The starting design was a 124-residue nanobody directed at arsenate reductase from a Rhodospirillales bacterium, and it could not be placed on this target with any confidence. All structures and binding outcomes described here came from computational prediction, and none was measured experimentally.

Target sequence: MIKIYGLKNCDTCRKAMKWLENEKIDYLFHDFRKNELSGDTIINWIEKVSSEQLLNRRGTTWRNLSENEKGLVVSDRIVDLLIKYPSLIKRPVFIFEKNILVGFKEDTQNILKNFRRIV

Starting nanobody: EVQLVESGGGLVQPGGSLRLSCAASGRIDNYFAMGWYRQAPGKGRELVAGIDKTEEYKGYADSVKGRFTISRDNAKNTLYLQMNSLRPEDTAVYYCAFFVIIREGGIRGLLIYWGQGTLVTVSS

Backbone model:
């Protein structure tokens, strides 16, 4: 079972879910806003993919942060910041077994197809 | 146990420069970021500069942006802070920090390894 985290109204998340359905890949969707993210979950993601790969610096939420607030991403307060502003997390986030993938790109699609074939 | 040792502090005139170093005495496997913090007398400890593990992001407090530069040497496991155009308000004890992810009994947490601190005094 693949878990996908994101925002239900996000175009990339909608494309990912439609693609999974067309590929006949079972998934469970978790909305960042509907299902409160735990600190443990965020720490696990940082550990597996790095904070750099996880952060969404392209949106208005990032641009509206002060420089001091932006600095929290390289501190012990990063988890608090991401819980407060989930839109700072790149989406979708795919979780299957011990793997975490961030974003919906051709590389991600190939990995998800091959995971169903490789045990 | 990992220990962090800062060096490079001292007395300097306004407009001067100092370079701080922070060396780790052991292997740190699960860090995701490093940084420099400072604490002036009677004040709380504040972030000065931070750098992520990949070095693709460097963040600075507004008060030091353009004057201070954070960098690291991966081979020596050493963190640096180049401080230029120093001002009296930069006077503080400077601490390096490594931000580490730990696991105990299936519970994940964040741990901070702090150095002992190095005093920087900027005085005319």
């Amino acid at each position: 079972m693949i878990k996908i985290y994101g925002l239900k109204n996000c175009d990339t998340c909608r494309k990912a879910m439609k693609w999974l359905e067309n590929e006949k890949i079972d998934y469970l969707f978790h909305d960042f806003r509907k299902n409160e993210l735990s600190g443990d979950t965020i720490i696990n993601w940082i550990e597996k993919v790095s904070s750099e790969q996880l952060l969404n610096r392209r949106g208005t939420t990032w641009r509206n942060l002060s420089e001091n607030e932006k600095g929290l991403v390289v501190s012990d307060r990063i988890v608090d910041l991401l819980i407060k502003y989930p839109s700072l997390i790149k989406r979708p986030v795919f979780i299957f077994e011990k793997n975490i993938l961030v974003g919906f790109k051709e590389d991600t699609q190939n990995i998800l197809k091959n995971f169903r074939r490789i045990v | 146990e990992v220990q962090l040792v800062e060096s490079g502090g001292g007395l300097v005139q306004p407009g001067g420069s100092l370079r701080l170093s922070c060396a780790a005495s052991g292997r740190i496997d699960n860090y995701f970021a490093m940084g420099w913090y400072r604490q002036a007398p009677g004040k709380g400890r504040e972030l000065v500069a931070g750098i992520d593990k990949t070095e693709e992001y460097k963040g600075y407090a507004d008060s030091v942006k353009g004057r201070f530069t954070i960098s690291r040497d991966n081979a020596k496991n050493t963190l640096y802070l180049q401080m230029n155009s120093l001002r009296p308000e930069d006077t503080a004890v400077y601490y390096c920090a490594f931000f580490v992810i730990i696991r105990e009994g299936g519970i994940r947490g964040l741990l901070i390894y702090w150095g002992q601190g190095t005093l920087v005094t900027v005085s005319s």

Residues were numbered sequentially along each chain, without an antibody numbering scheme. Every replacement was made in the nanobody, on the current lead, initially the starting design.

With Ala33→Thr/Thr54→Val, in CDR1 and CDR2, predicted binding was weaker. The pair added a branched side chain and removed a hydroxyl, but neither parent nor variant had a reliable pose to explain the decline.

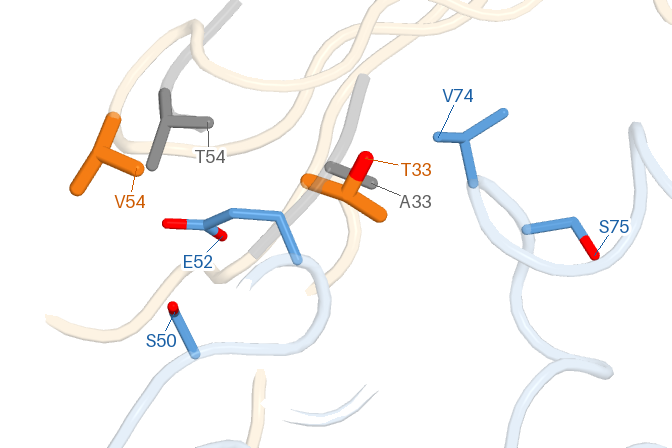
Ala33→Thr/Thr54→Val near target Ser50, Glu52, Val74 and Ser75, with old side chains gray, new ones orange and target residues blue. Dashes in these pictures mark polar contacts in a single prediction; some don't hold up in repeat predictions, and the text doesn't count them.

Tyr57→Phe/Phe99→Trp, in CDR2 and CDR3, lowered predicted affinity. Both positions stayed aromatic, one losing its hydroxyl and the other growing larger. With the pose still uncertain, neither could be singled out.

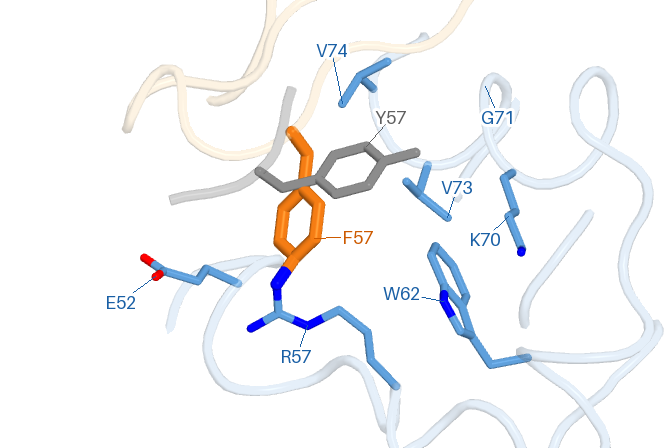
Tyr57→Phe with target residues including Trp62, Lys70, Val73 and Val74.

The variant Ile51→Leu/Ile112→Leu was expected to be a weaker binder. These CDR2 and CDR3 replacements only moved a branch point, and no dependable contacts were available to interpret them.

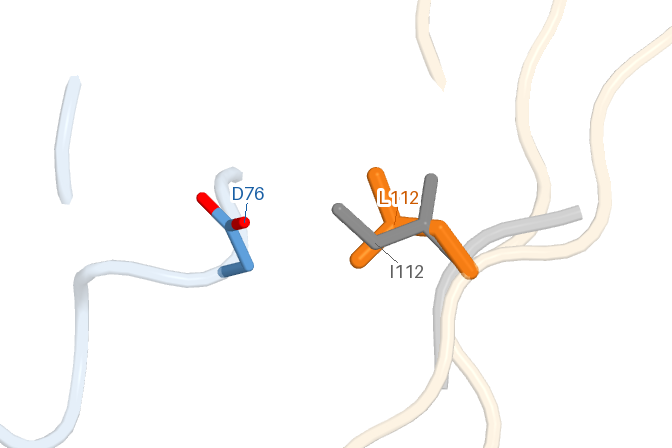
Ile112→Leu beside target Asp76.

Arg108→Tyr, in CDR3, left predicted binding about the same. Exchanging a positive charge for a neutral aromatic ring did not settle the pose, and the replacement was not kept.

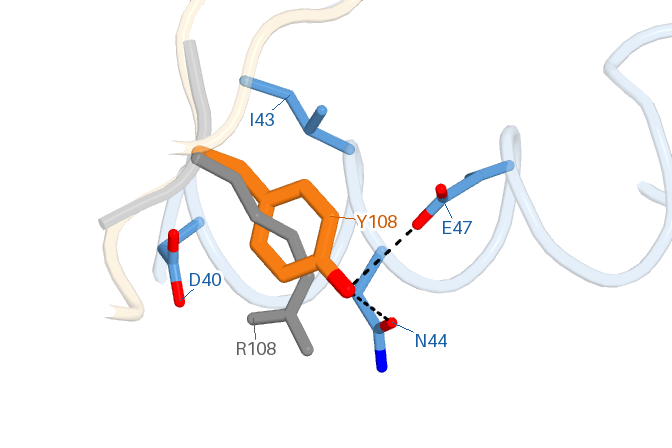
Arg108→Tyr with target Asp40, Ile43, Asn44 and Glu47.

For Phe32→Ile, in CDR1, predicted affinity fell. The result suggested that the aromatic ring suited this position better than a smaller branched chain, although the placement remained too uncertain to say why.

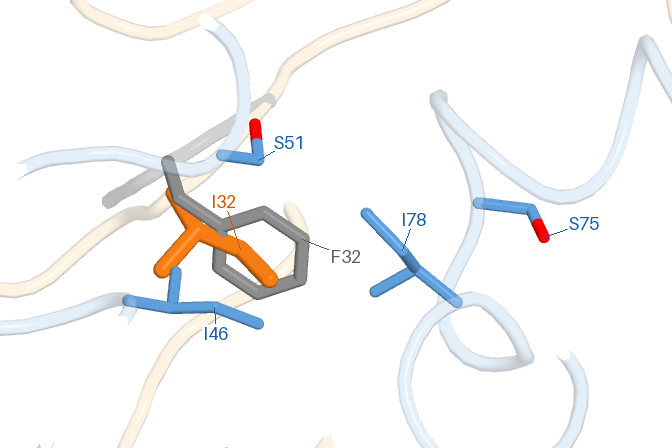
Phe32→Ile with target Ile46, Ser51, Ser75 and Ile78.

Glu56→Ser, in CDR2, was predicted to be advantageous and gave a new lead. The nanobody now adopted a defined pose, with Ser56 resting against target Glu52. A glutamate there would probably have brought like charges together, a repulsion that the small, neutral serine avoided.

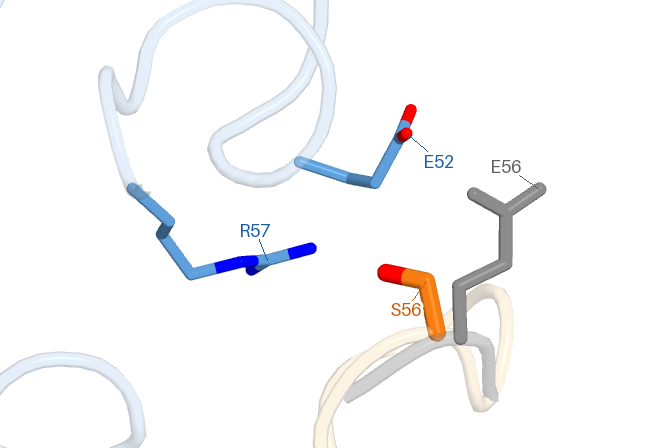
Glu56→Ser with target Glu52 and Arg57.

Predicted affinity rose with Arg108→Tyr/Leu110→Ile, and both CDR3 replacements were carried forward. Arg108 had formed salt bridges with target Asp40 and Glu47 but lay close to the like-charged Lys48. Tyr108 kept the backbone hydrogen bond to Asp40, lay against Asp40, Ile43 and Asn44, and hydrogen-bonded to Asn44 and Glu47. Ile110 met target Ile43 and Asp76, as leucine had. Relief of repulsion may have helped, but the tyrosine alone had made little difference in the starting design, so neither replacement could take sole credit.

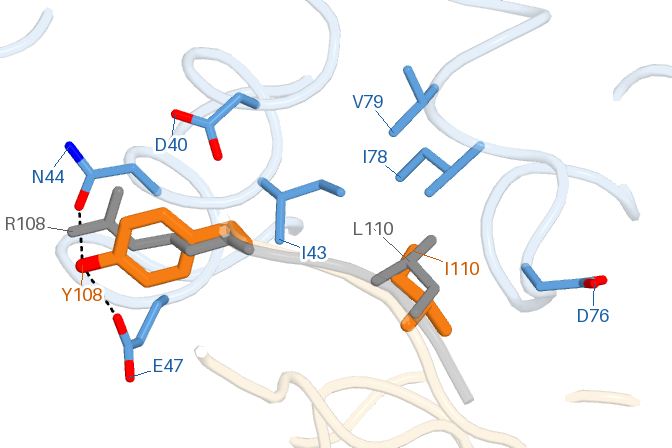
Arg108→Tyr/Leu110→Ile with target residues including Asp40, Ile43, Asn44, Glu47 and Asp76.

Phe99→His made predicted binding weaker. Phenylalanine had covered target Val74, Ser75 and Asp76, whereas the smaller, more polar histidine missed Val74, perhaps at some cost in hydrophobic packing. Elsewhere, a backbone hydrogen bond between nanobody Ser56 and target Arg57 disappeared, and one formed between nanobody Asp62 and target Asn68.

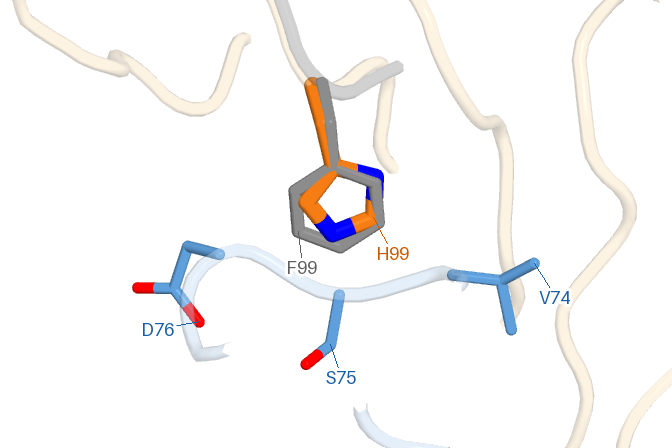
Phe99→His with target Val74, Ser75 and Asp76.

Phe32→Tyr/Tyr108→Leu was predicted to be severely damaging, and the defined pose was lost. Phe32 had sat against target Ile46 and Ile78, a nonpolar setting that might not accommodate a hydroxyl. Leucine could not reproduce the side-chain hydrogen bonds from Tyr108 to target Asn44 and Glu47. Either could have been responsible.

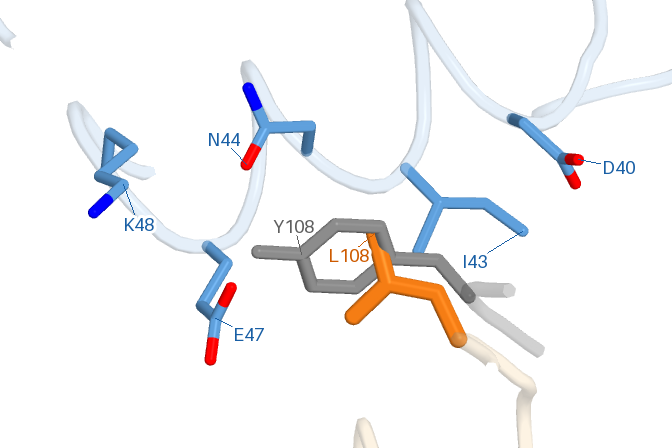
Tyr108→Leu with target Asp40, Ile43, Asn44, Glu47 and Lys48.

With Ile107→Leu/Ile112→Thr in CDR3, predicted affinity increased, and this variant became the current lead. Leu107 lay against target Asp40, which isoleucine had only grazed, while Thr112 largely withdrew from Asp76. Nanobody Tyr57 and Asp62 also gained contact with target Arg57 and Glu67, respectively. Closer packing at 107 or less hydrophobic bulk beside a carboxylate could have contributed.

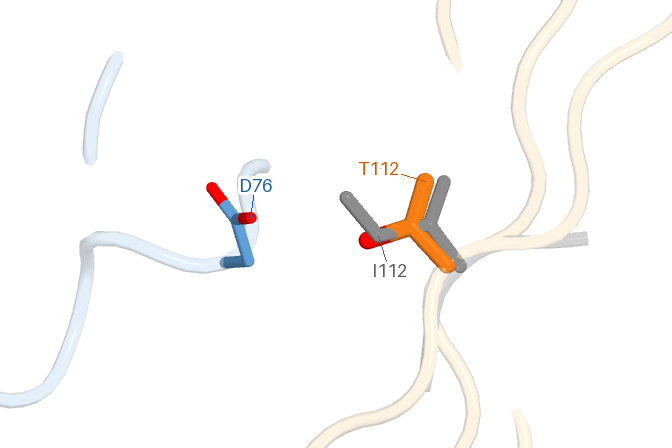
Ile112→Thr beside target Asp76.

The variant Asn30→Glu/Ile51→Pro was expected to be a far weaker binder, and it had no reliable pose. Asn30, in CDR1, had hydrogen-bonded to target Glu47, which a glutamate would probably repel. Ile51 had only brushed target Val74, but proline might have distorted the strand leading into CDR2. The two effects could not be separated.

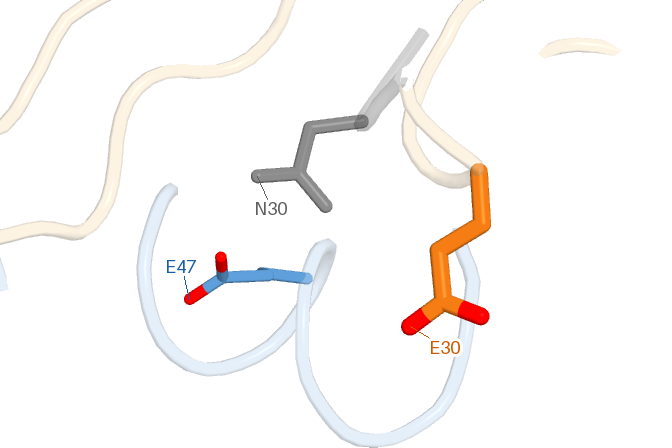
Asn30→Glu near target Glu47, with the variant laid onto the earlier design's pose.

Phe99→His, made on the current lead, was predicted to be tolerated but was not adopted. Histidine again reached target Ser75 and Asp76 but not Val74, and nanobody Thr54 left target Glu52. Any cost of giving up Val74 therefore seemed to depend on the rest of the design.

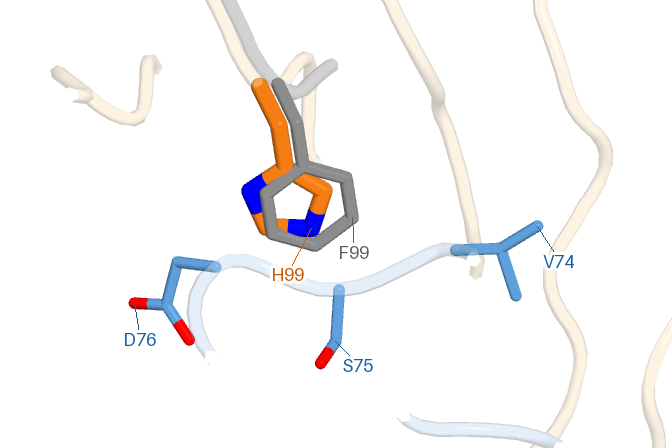
Phe99→His beside target Val74, Ser75 and Asp76.

Predicted affinity fell sharply with Tyr57→Glu/Tyr108→His, and the nanobody could no longer be confidently placed. Its Tyr57 had spread across target Arg57, Trp62, Lys70, Val73 and Val74, a partly hydrophobic surface that glutamate would probably cover poorly despite the positive charges. The shorter histidine may have failed to span target Asp40 to Glu47 as Tyr108 did. Neither replacement was tested alone.

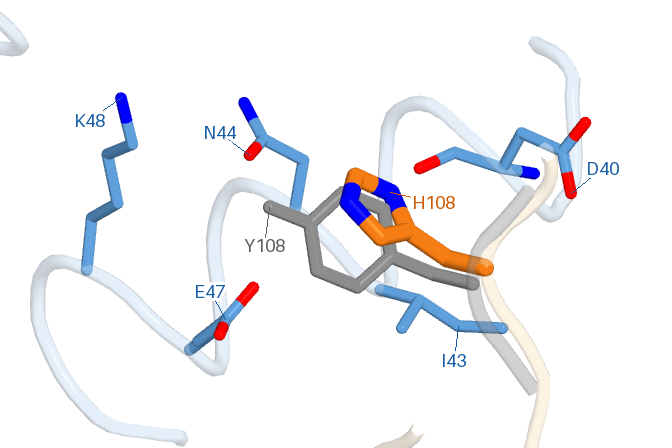
Tyr108→His with target Asp40, Ile43, Asn44, Glu47 and Lys48.

For Ile101→Val/Leu107→Ile, both in CDR3, predicted binding was weaker. Valine, one carbon shorter, retained target Ile43 and Glu47 but no longer reached Ile46, and Ile107 once more only skimmed Asp40. The hydrogen bond from nanobody Asn30 to target Glu47 also went. Looser packing at either position was a plausible cause.

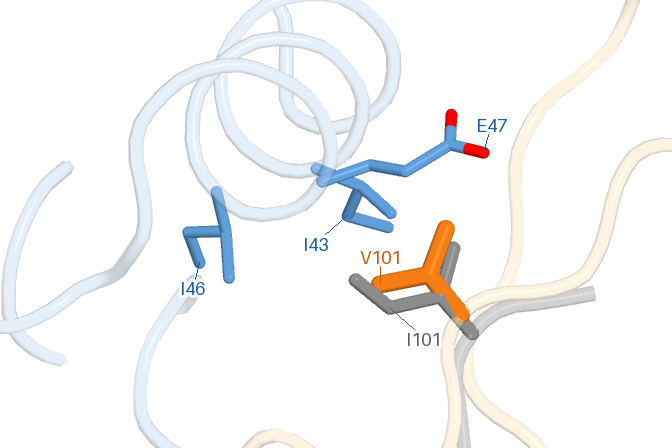
Ile101→Val with target Ile43, Ile46 and Glu47.

Gly109→Met, in CDR3, left predicted affinity essentially unchanged and was not retained. Like glycine, methionine scarcely met target Ile43, so its bulk apparently added little. Hydrogen bonds shifted elsewhere: nanobody Asn30 and Tyr108 lost theirs to target Glu47, while Tyr108 gained one to target Lys48 and Thr54 one to target Glu52.

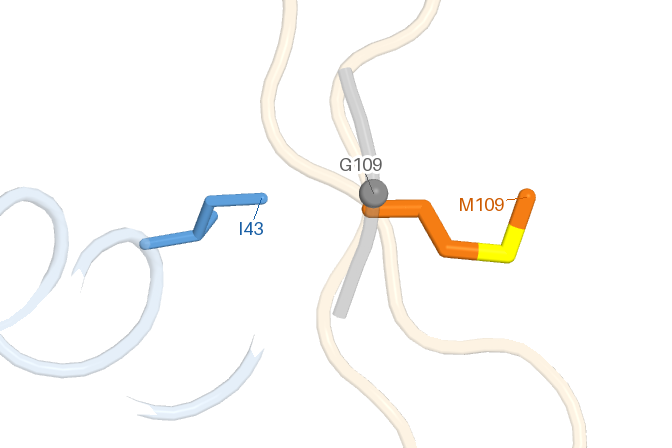
Gly109→Met beside target Ile43.

Gly105→Ser/Leu111→Lys gave stronger predicted binding and was carried forward. Neither CDR3 position touched the target consistently before or after, and nanobody Thr54 lost contact with target Glu52, so the contacts did not explain the gain. A less flexible loop or a more polar exposed surface were possible reasons.

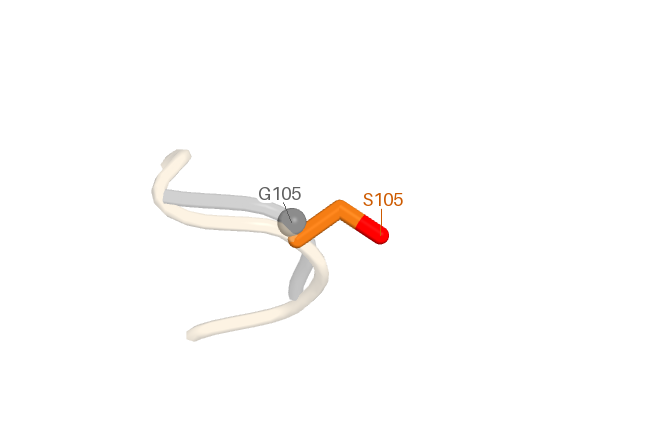
Gly105→Ser, with no target residue close enough to be drawn.

With Phe99→His/Gly109→Thr, predicted binding was about level, and the current lead stood. His99 again lacked the contact with target Val74, and Thr109 only brushed Ile43. Nanobody Asn30 lost its hydrogen bond to target Glu47, and Tyr108 lost those to Asn44 and Glu47, suggesting that these bonds were not indispensable.

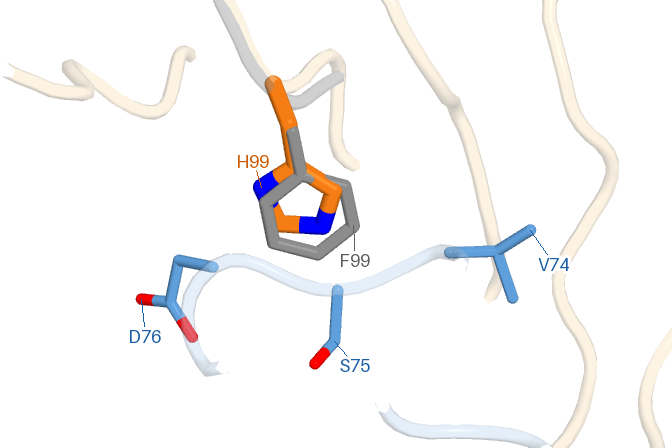
Phe99→His with target Val74, Ser75 and Asp76.

The best design overall carried Glu56→Ser/Gly105→Ser/Ile107→Leu/Arg108→Tyr/Leu110→Ile/Leu111→Lys/Ile112→Thr. It had a confidently modelled interface and was expected to be a far stronger binder than the starting design.

Final nanobody: EVQLVESGGGLVQPGGSLRLSCAASGRIDNYFAMGWYRQAPGKGRELVAGIDKTESYKGYADSVKGRFTISRDNAKNTLYLQMNSLRPEDTAVYYCAFFVIIRESGLYGIKTYWGQGTLVTVSS

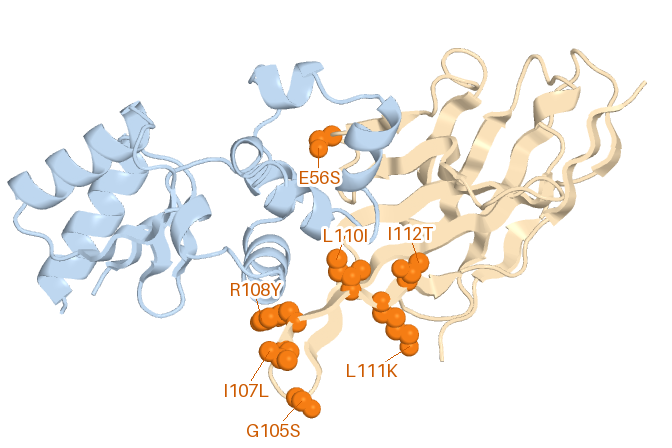
The whole final complex, with the target pale blue, the nanobody pale orange and side chains that differ from the start as orange spheres.

Taken together, the predictions favored hydrophobic cover for the target's nonpolar patches, with neutral polar groups beside its acidic residues. On the helix running through target Asp40 to Glu47, nanobody Ile101 and Ile110 covered Ile43, Phe32 bridged Ile46 and Ile78, and Tyr108 combined ring packing with hydrogen bonding, joined at Glu47 by Asn30. Nanobody Tyr57 supplied a broad aromatic face for target Trp62, Lys70, Val73 and Val74. Phe99 covered the target's Val74–Asp76 loop, although histidine was tolerated in later leads, and a small neutral residue at 56 suited target Glu52. From the framework, Leu47 met target Gly71, Asp62 lay against target Glu67, and Lys65 formed a salt bridge with that glutamate.

The predictions argued against glutamate at nanobody position 56 and against replacing Phe32, while extra bulk at 109 brought no benefit. On the less certain evidence of paired replacements, they also disfavored acidic residues at 30 or 57, proline at 51, a shorter chain at 101, and leucine or histidine in place of Tyr108.